The target is a Glycoside Hydrolase Family 24 protein from Gigasporaceae.

Target sequence: MEPMSSDDALNKFRSKLQTYEQHVRYYVKKSLNNDQFDALVSFAYNVGEEGIKNLANVINTNGFSEVRSKMAEYNKITDKNGAKVISNGLANRRTFEADMFESKITTCPGVSKNCNGGCKK

Starting nanobody, numbered sequentially rather than by an antibody scheme: QVQLVESGGGLVQAGGSLRLSCTASGRTFIAYYRAWFRQAPGKEREFLATVSPDGSLTYYMDSVKGRFTISRDKGKNTVYLQMDSLKPEDTAVYYCTAWRISPFGKQYWGQGTQVTVSS

All structures and outcomes here are computed predictions, and none has been confirmed by experiment.

The first candidate makes the change W99L in the binder's CDR3, where the tryptophan rests against the target's L10, F13 and L17. It is expected to be a much weaker binder than the starting design, which remains the incumbent. No reliable pose emerges for the variant. Leucine is also hydrophobic, but it is probably too small to cover this helical face as the broad indole ring does.

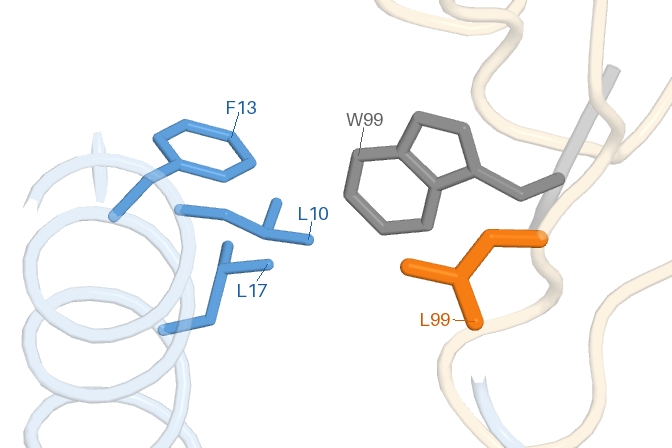
W99L beside target L10, F13 and L17, with the old side chain in gray, the new one in orange and target residues in blue. Here and below, any dashes link polar atoms that lie close in one sampled model; some don't hold up in repeat predictions, and the text doesn't count them.

D54Y replaces a CDR2 aspartate that touches only the target's F96. The change is predicted to stabilize the complex, and this candidate becomes the incumbent. The tyrosine lies against target N92, R93 and F96 and hydrogen bonds to the backbone of G89, while binder I101 gains a backbone hydrogen bond to target R14. The ring's wider reach may explain the gain.

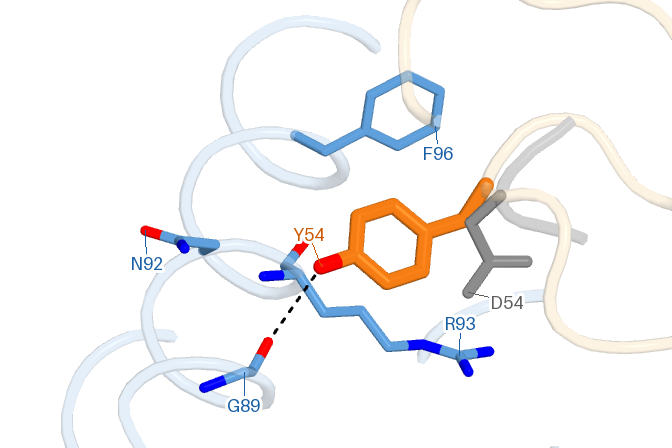
D54Y with target G89, N92, R93 and F96.

Next come T28F, P53N and R100A, one in each CDR. Binder T28 touches target C108 and P109, P53 sits on target F96 and M100, and R100 contacts target N34 and forms salt bridges with D35 and D38. Together they are predicted to destabilize the complex severely. The variant cannot be placed with confidence. Losing the charge pairing is a plausible cause, though the other changes may contribute.

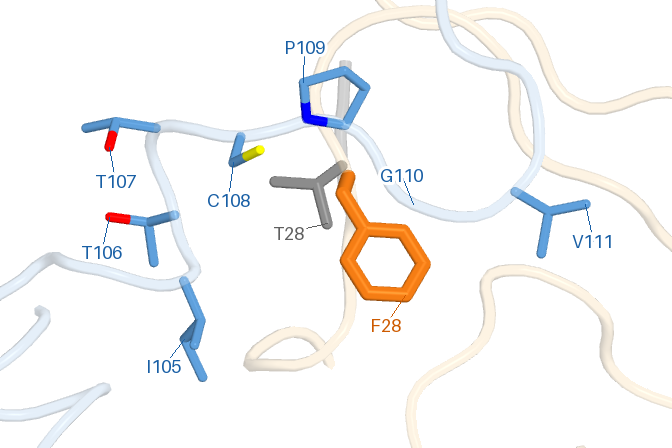
T28F overlaid on the incumbent's pose, along the target loop from I105 to V111.

Another candidate combines T50S, Y59R and S102Y. In CDR2, T50 and Y59 both lean on the target's F13, while S102 in CDR3 hydrogen bonds to target N34 and D38. A much weaker binder is expected. With no dependable pose, the explanation is tentative: tyrosine may crowd a site suited to serine, and the CDR2 changes may leave target F13 poorly covered.

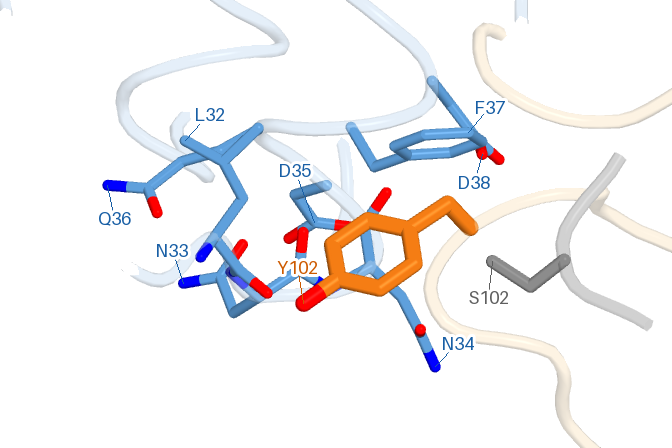
S102Y overlaid on the incumbent's pose, near target N34, F37 and D38.

P53G, I101L and S102Y alter the proline on target F96 and M100, the serine bonded to target N34 and D38, and the isoleucine seated among target L17, E21, F37 and V41. This set is predicted to destabilize the complex greatly. The binder shifts, with G53 only grazing target F96, L101 keeping just target L17 and V41, and Y102 resting on target F37 without the serine's hydrogen bonds. All three positions lose interactions, so the cost may be shared.

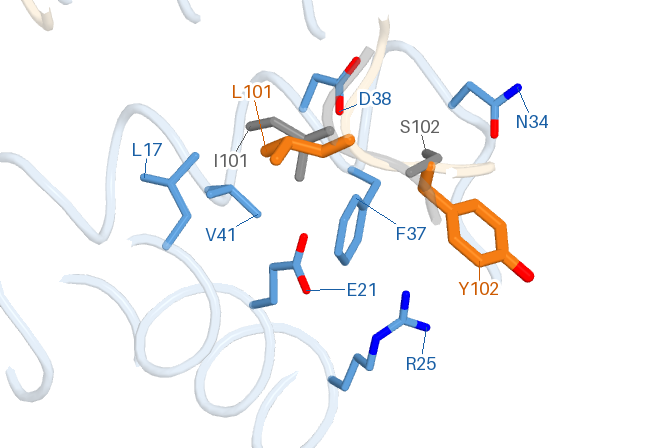
I101L and S102Y among target L17, E21, N34, F37, D38 and V41.

L57V, Y59P and S102H are tried together. Binder L57 touches target F13 and Y45, Y59 also meets F13, and S102 bonds to target N34 and D38. The candidate is expected to be a weaker binder than the incumbent. In a shifted pose, neither V57 nor P59 holds a steady contact, although H102 sits against target N34 and F37 with a backbone hydrogen bond to D38. The lost CDR2 packing is a likely part of the cost.

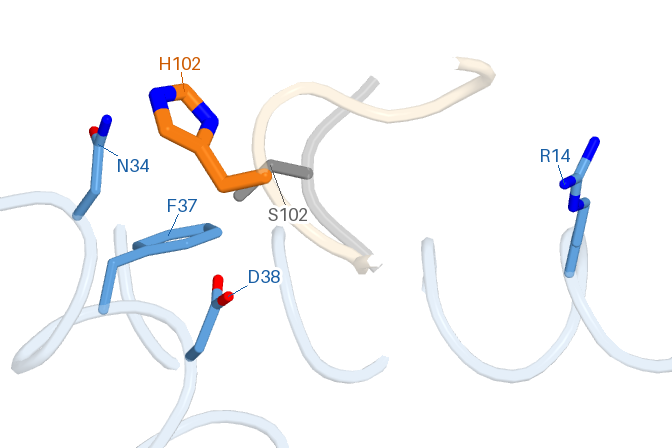
S102H with target R14, N34, F37 and D38.

A31K and Y33F in CDR1 accompany L57I in CDR2. Beforehand, A31 touches target I105, Y33 touches target F13 and L17, and L57 touches target F13 and Y45. The combination is predicted to stabilize the complex, and all three changes are carried forward. K31 forms a salt bridge with target D35 and lies along M100 and I105. F33 stays on target F13, and I57 adds target R93 to the leucine's contacts. Lysine seems well suited to an acid bordered by hydrophobic residues, but its contribution is not isolated.

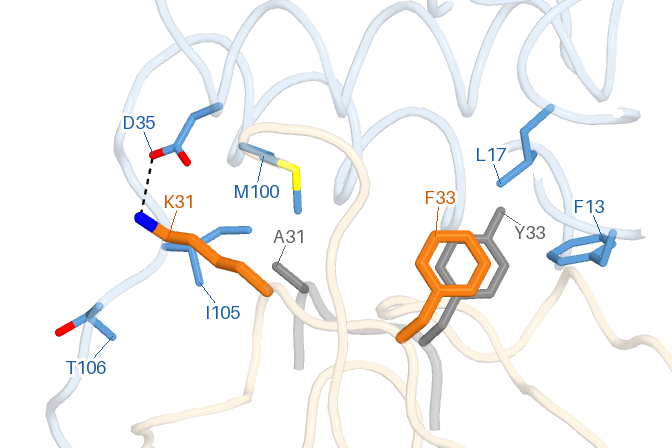
A31K and Y33F with target F13, L17, D35, M100 and I105.

The next candidate carries S56L, Y59F and I101A. Binder S56 hydrogen bonds to target R93, Y59 rests on target F13, and I101 fills the space between target L17, E21, F37 and V41. It is expected to be a far weaker binder. Although L56 reaches target R93, F96 and E97 and F59 keeps F13, A101 scarcely reaches target L17 and E21. The pose moves and binder K31 loses some packing. The space vacated at position 101 is the likeliest problem.

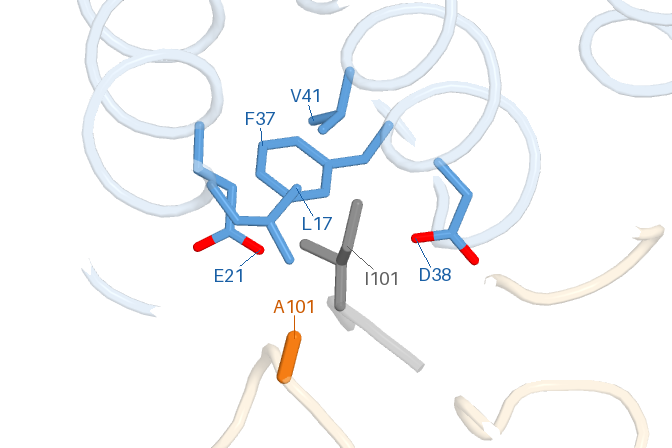
I101A amid target L17, E21, F37, D38 and V41.

I57W, Y59I and I101H change the binder's contact with target F13, Y45 and R93, its neighbouring ring on F13, and the CDR3 isoleucine among target L17, E21, F37 and V41. Marked destabilization of the complex is predicted. W57 trades target F13 for L17, I59 stays on F13, and H101 keeps the isoleucine's partners while adding target D38 and a hydrogen bond to E21. These contacts do not readily explain the drop, though a polar ring may be costly in a largely hydrophobic site.

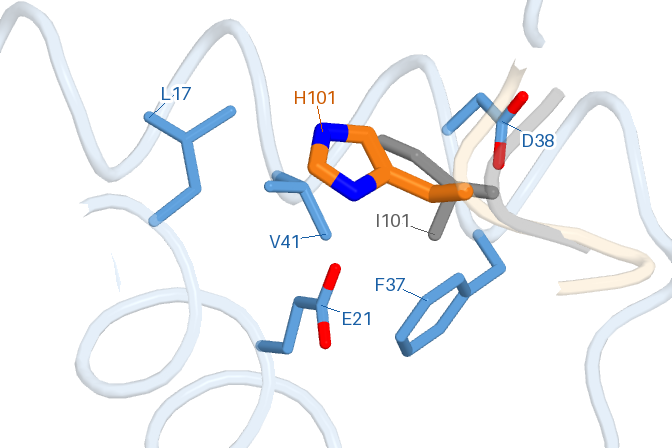
I101H surrounded by target L17, E21, F37, D38 and V41.

R27M, P53Y and P103A follow. In CDR1, R27 touches target T106 and T107 and bonds to the T106 backbone. Binder P53 sits on target F96 and M100, and P103 only brushes target N34. The result is expected to be a much weaker binder. M27 retains only target T107, Y53 retains only target F96, and A103 has no steady partner. Beyond the lost contacts, removing two prolines may loosen CDR2 and CDR3.

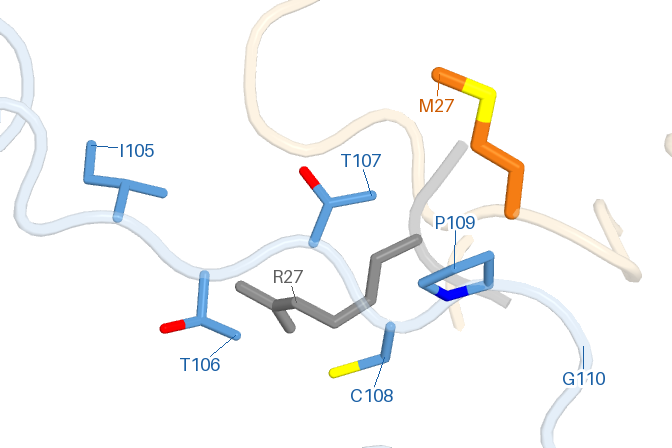
R27M beside the target loop from I105 to G110.

Y54K, S102A and F104I replace the tyrosine on target N92, R93 and F96, the serine bonded to target N34 and D38, and a CDR3 phenylalanine on target R14. They are predicted to destabilize the complex sharply. K54 loses target R93, A102 loses the hydrogen bond to target N34, and I104 hardly reaches R14. Placing a lysine near the target's R93 may add charge repulsion to these losses.

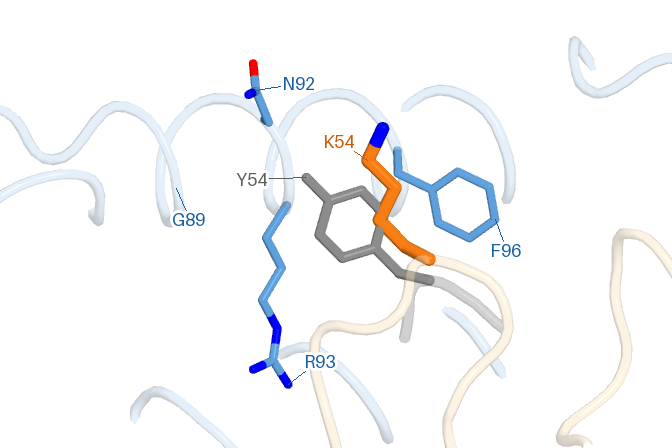
Y54K with target G89, N92, R93 and F96.

Another set comprises I30L, Y54D and Q107F. Binder I30 touches target I105, Y54 covers target N92, R93 and F96, and Q107 in CDR3 skims target L10. This candidate is expected to be a stronger binder and becomes the incumbent. L30 keeps target I105, the restored D54 touches only target F96, and F107 makes no steady contact. Elsewhere, binder V2 gains target G110, I101 gains target D38, and W99 loses target L10. The contacts offer no clear reason for the gain, but the tyrosine at 54 appears dispensable in this setting.

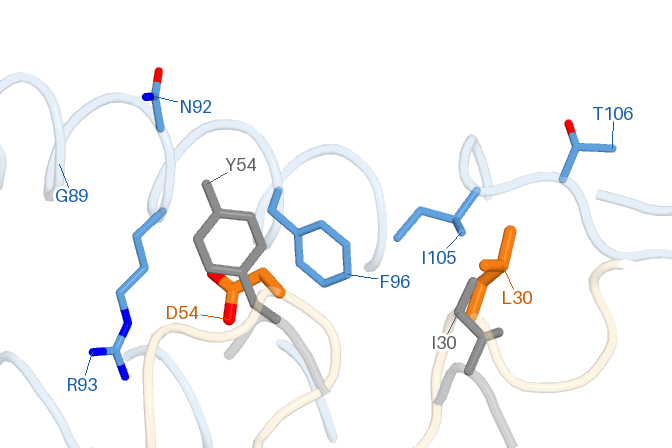
Y54D and I30L with target N92, R93, F96 and I105.

F104W alone enlarges the binder ring that lies on the target's R14. The predicted stability of the complex is essentially unchanged, so the incumbent stays. Tryptophan keeps the same partner, while binder V2, S25 and R27 lose interactions with target G110 and C108. Either aromatic ring seems able to cover the arginine.

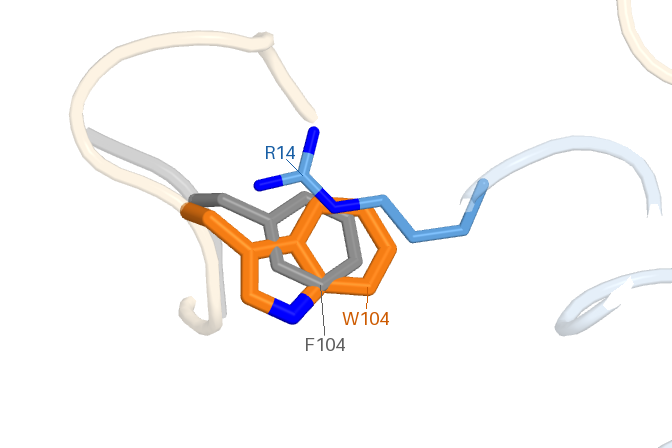
F104W next to target R14.

G26S, T50E and S56D affect a CDR1 glycine lightly touching target P109, G110 and S112, the threonine on target F13, and the serine on target R93. A far weaker binder is expected, and no trustworthy pose is found. T50E is a reasonable suspect, since it would put a charge against the target's hydrophobic F13, but it is not tested alone.

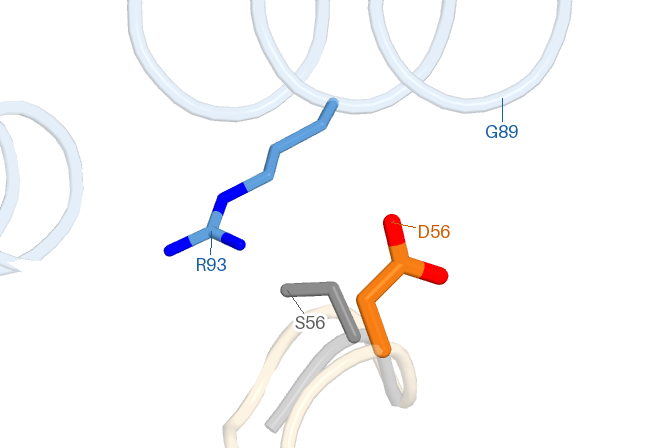
S56D overlaid on the incumbent's pose, near target G89 and R93.

R27K changes a binder residue that now rests on target C108 and shares a backbone-to-backbone hydrogen bond with it. The candidate is expected to bind about as well as the incumbent and is not kept. Lysine preserves that bond and packs against target C115 instead. A main-chain bond presumably survives easily when one long, basic side chain replaces another.

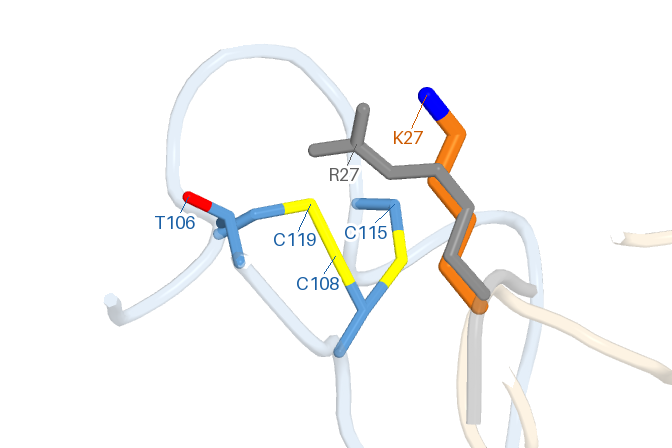
R27K with target T106, C108, C115 and C119.

G26E, F33Y and Y59W alter the glycine near the target's P109 and G110, the CDR1 ring on target F13, and the CDR2 ring on target A9 and F13. They are predicted neither to stabilize nor to destabilize the complex appreciably, and the incumbent stands. Y33 keeps target F13, W59 covers target K12 and F13 and bonds to the A9 backbone, and E26 merely grazes target G117. Some CDR1 bonds to the target loop are exchanged for other contacts. Target F13 apparently accepts several kinds of aromatic neighbour.

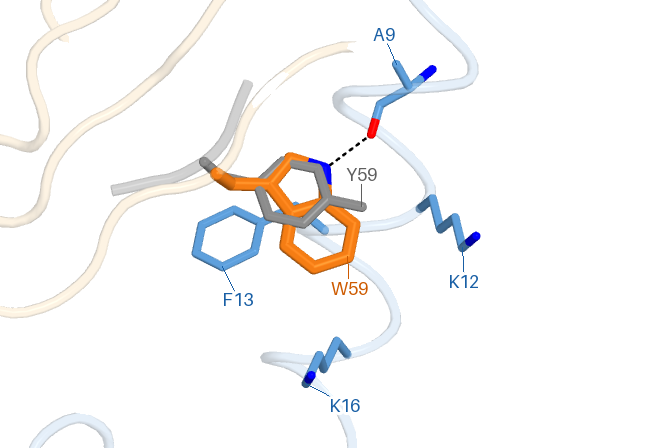
Y59W with target A9, K12, F13 and K16.

G26D, T28V and S56D involve that same glycine, a threonine now bonded to the backbones of target C108 and G110, and the serine on target R93. Predicted binding is about level with the incumbent's, so none is adopted. The pose shifts, leaving D26 without a steady contact and V28 just brushing target T106, while binder D56 and D54 both form salt bridges with R93. Gains in CDR2 may offset losses in CDR1. That S56D is tolerated here strengthens the earlier suspicion of T50E.

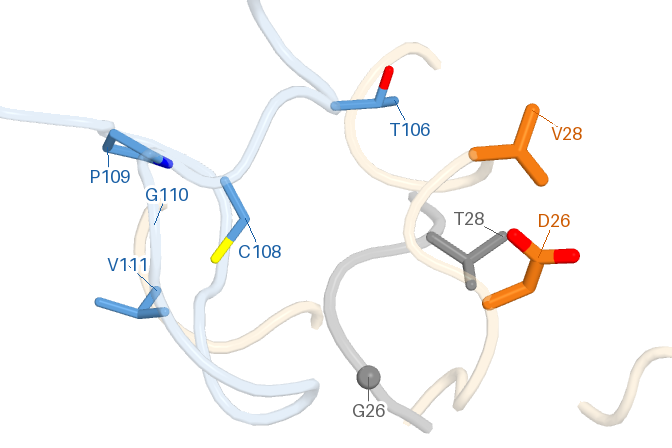
T28V and G26D near target T106, C108, P109 and G110.

R100K swaps the CDR3 arginine that pairs with the target's D35 and D38. No real change in the stability of the complex is predicted, and arginine is retained. Lysine forms both salt bridges, which suggests that positive charge matters more here than the shape of the group carrying it.

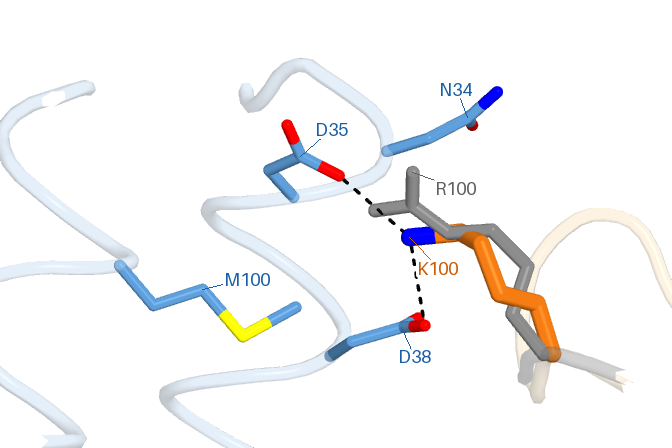
R100K with target N34, D35, D38 and M100.

The best design overall is the incumbent produced by I30L, Y54D and Q107F. It differs from the start by I30L, A31K, Y33F, L57I and Q107F, with position 54 back at aspartate. Its interface is modelled with confidence, and it is expected to be a much stronger binder than the starting nanobody.

Final sequence: QVQLVESGGGLVQAGGSLRLSCTASGRTFLKYFRAWFRQAPGKEREFLATVSPDGSITYYMDSVKGRFTISRDKGKNTVYLQMDSLKPEDTAVYYCTAWRISPFGKFYWGQGTQVTVSS

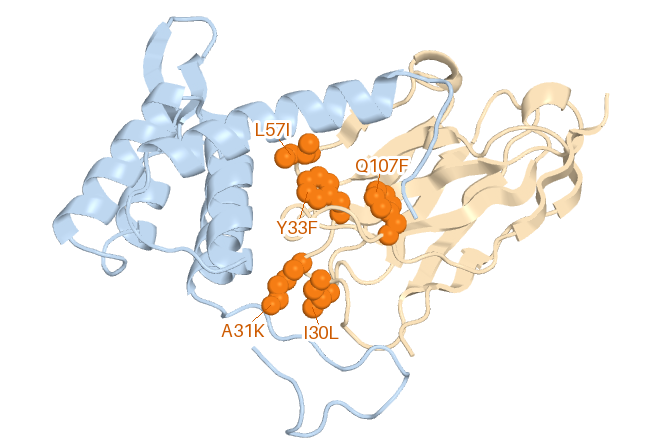
The final complex, with the target in pale blue, the binder in pale orange and side chains that differ from the start as orange spheres.

The predictions favor a binder that covers the target's F13 and L17 with largely hydrophobic side chains: tryptophan at 99, aromatic rings at 33 and 59, isoleucine at 57 and threonine at 50. Binder I101 fills the adjoining site at target L17, F37 and V41, and P53 covers target F96 and M100. Every candidate replacing either fares much worse, though always with other changes present. The target's acidic D35 and D38 call for arginine or lysine at binder position 100, apparently helped by lysine at 31 and a small hydrogen-bonding serine at 102. Phenylalanine or tryptophan at 104 suits target R14.

Binder positions 26 to 28, 54 and 56 appear to allow some variation. The predictions argue against shrinking W99 and, less directly, against shrinking I101 or making it polar, removing the charge at 100, putting bulk at 102, or placing charged residues against target F13.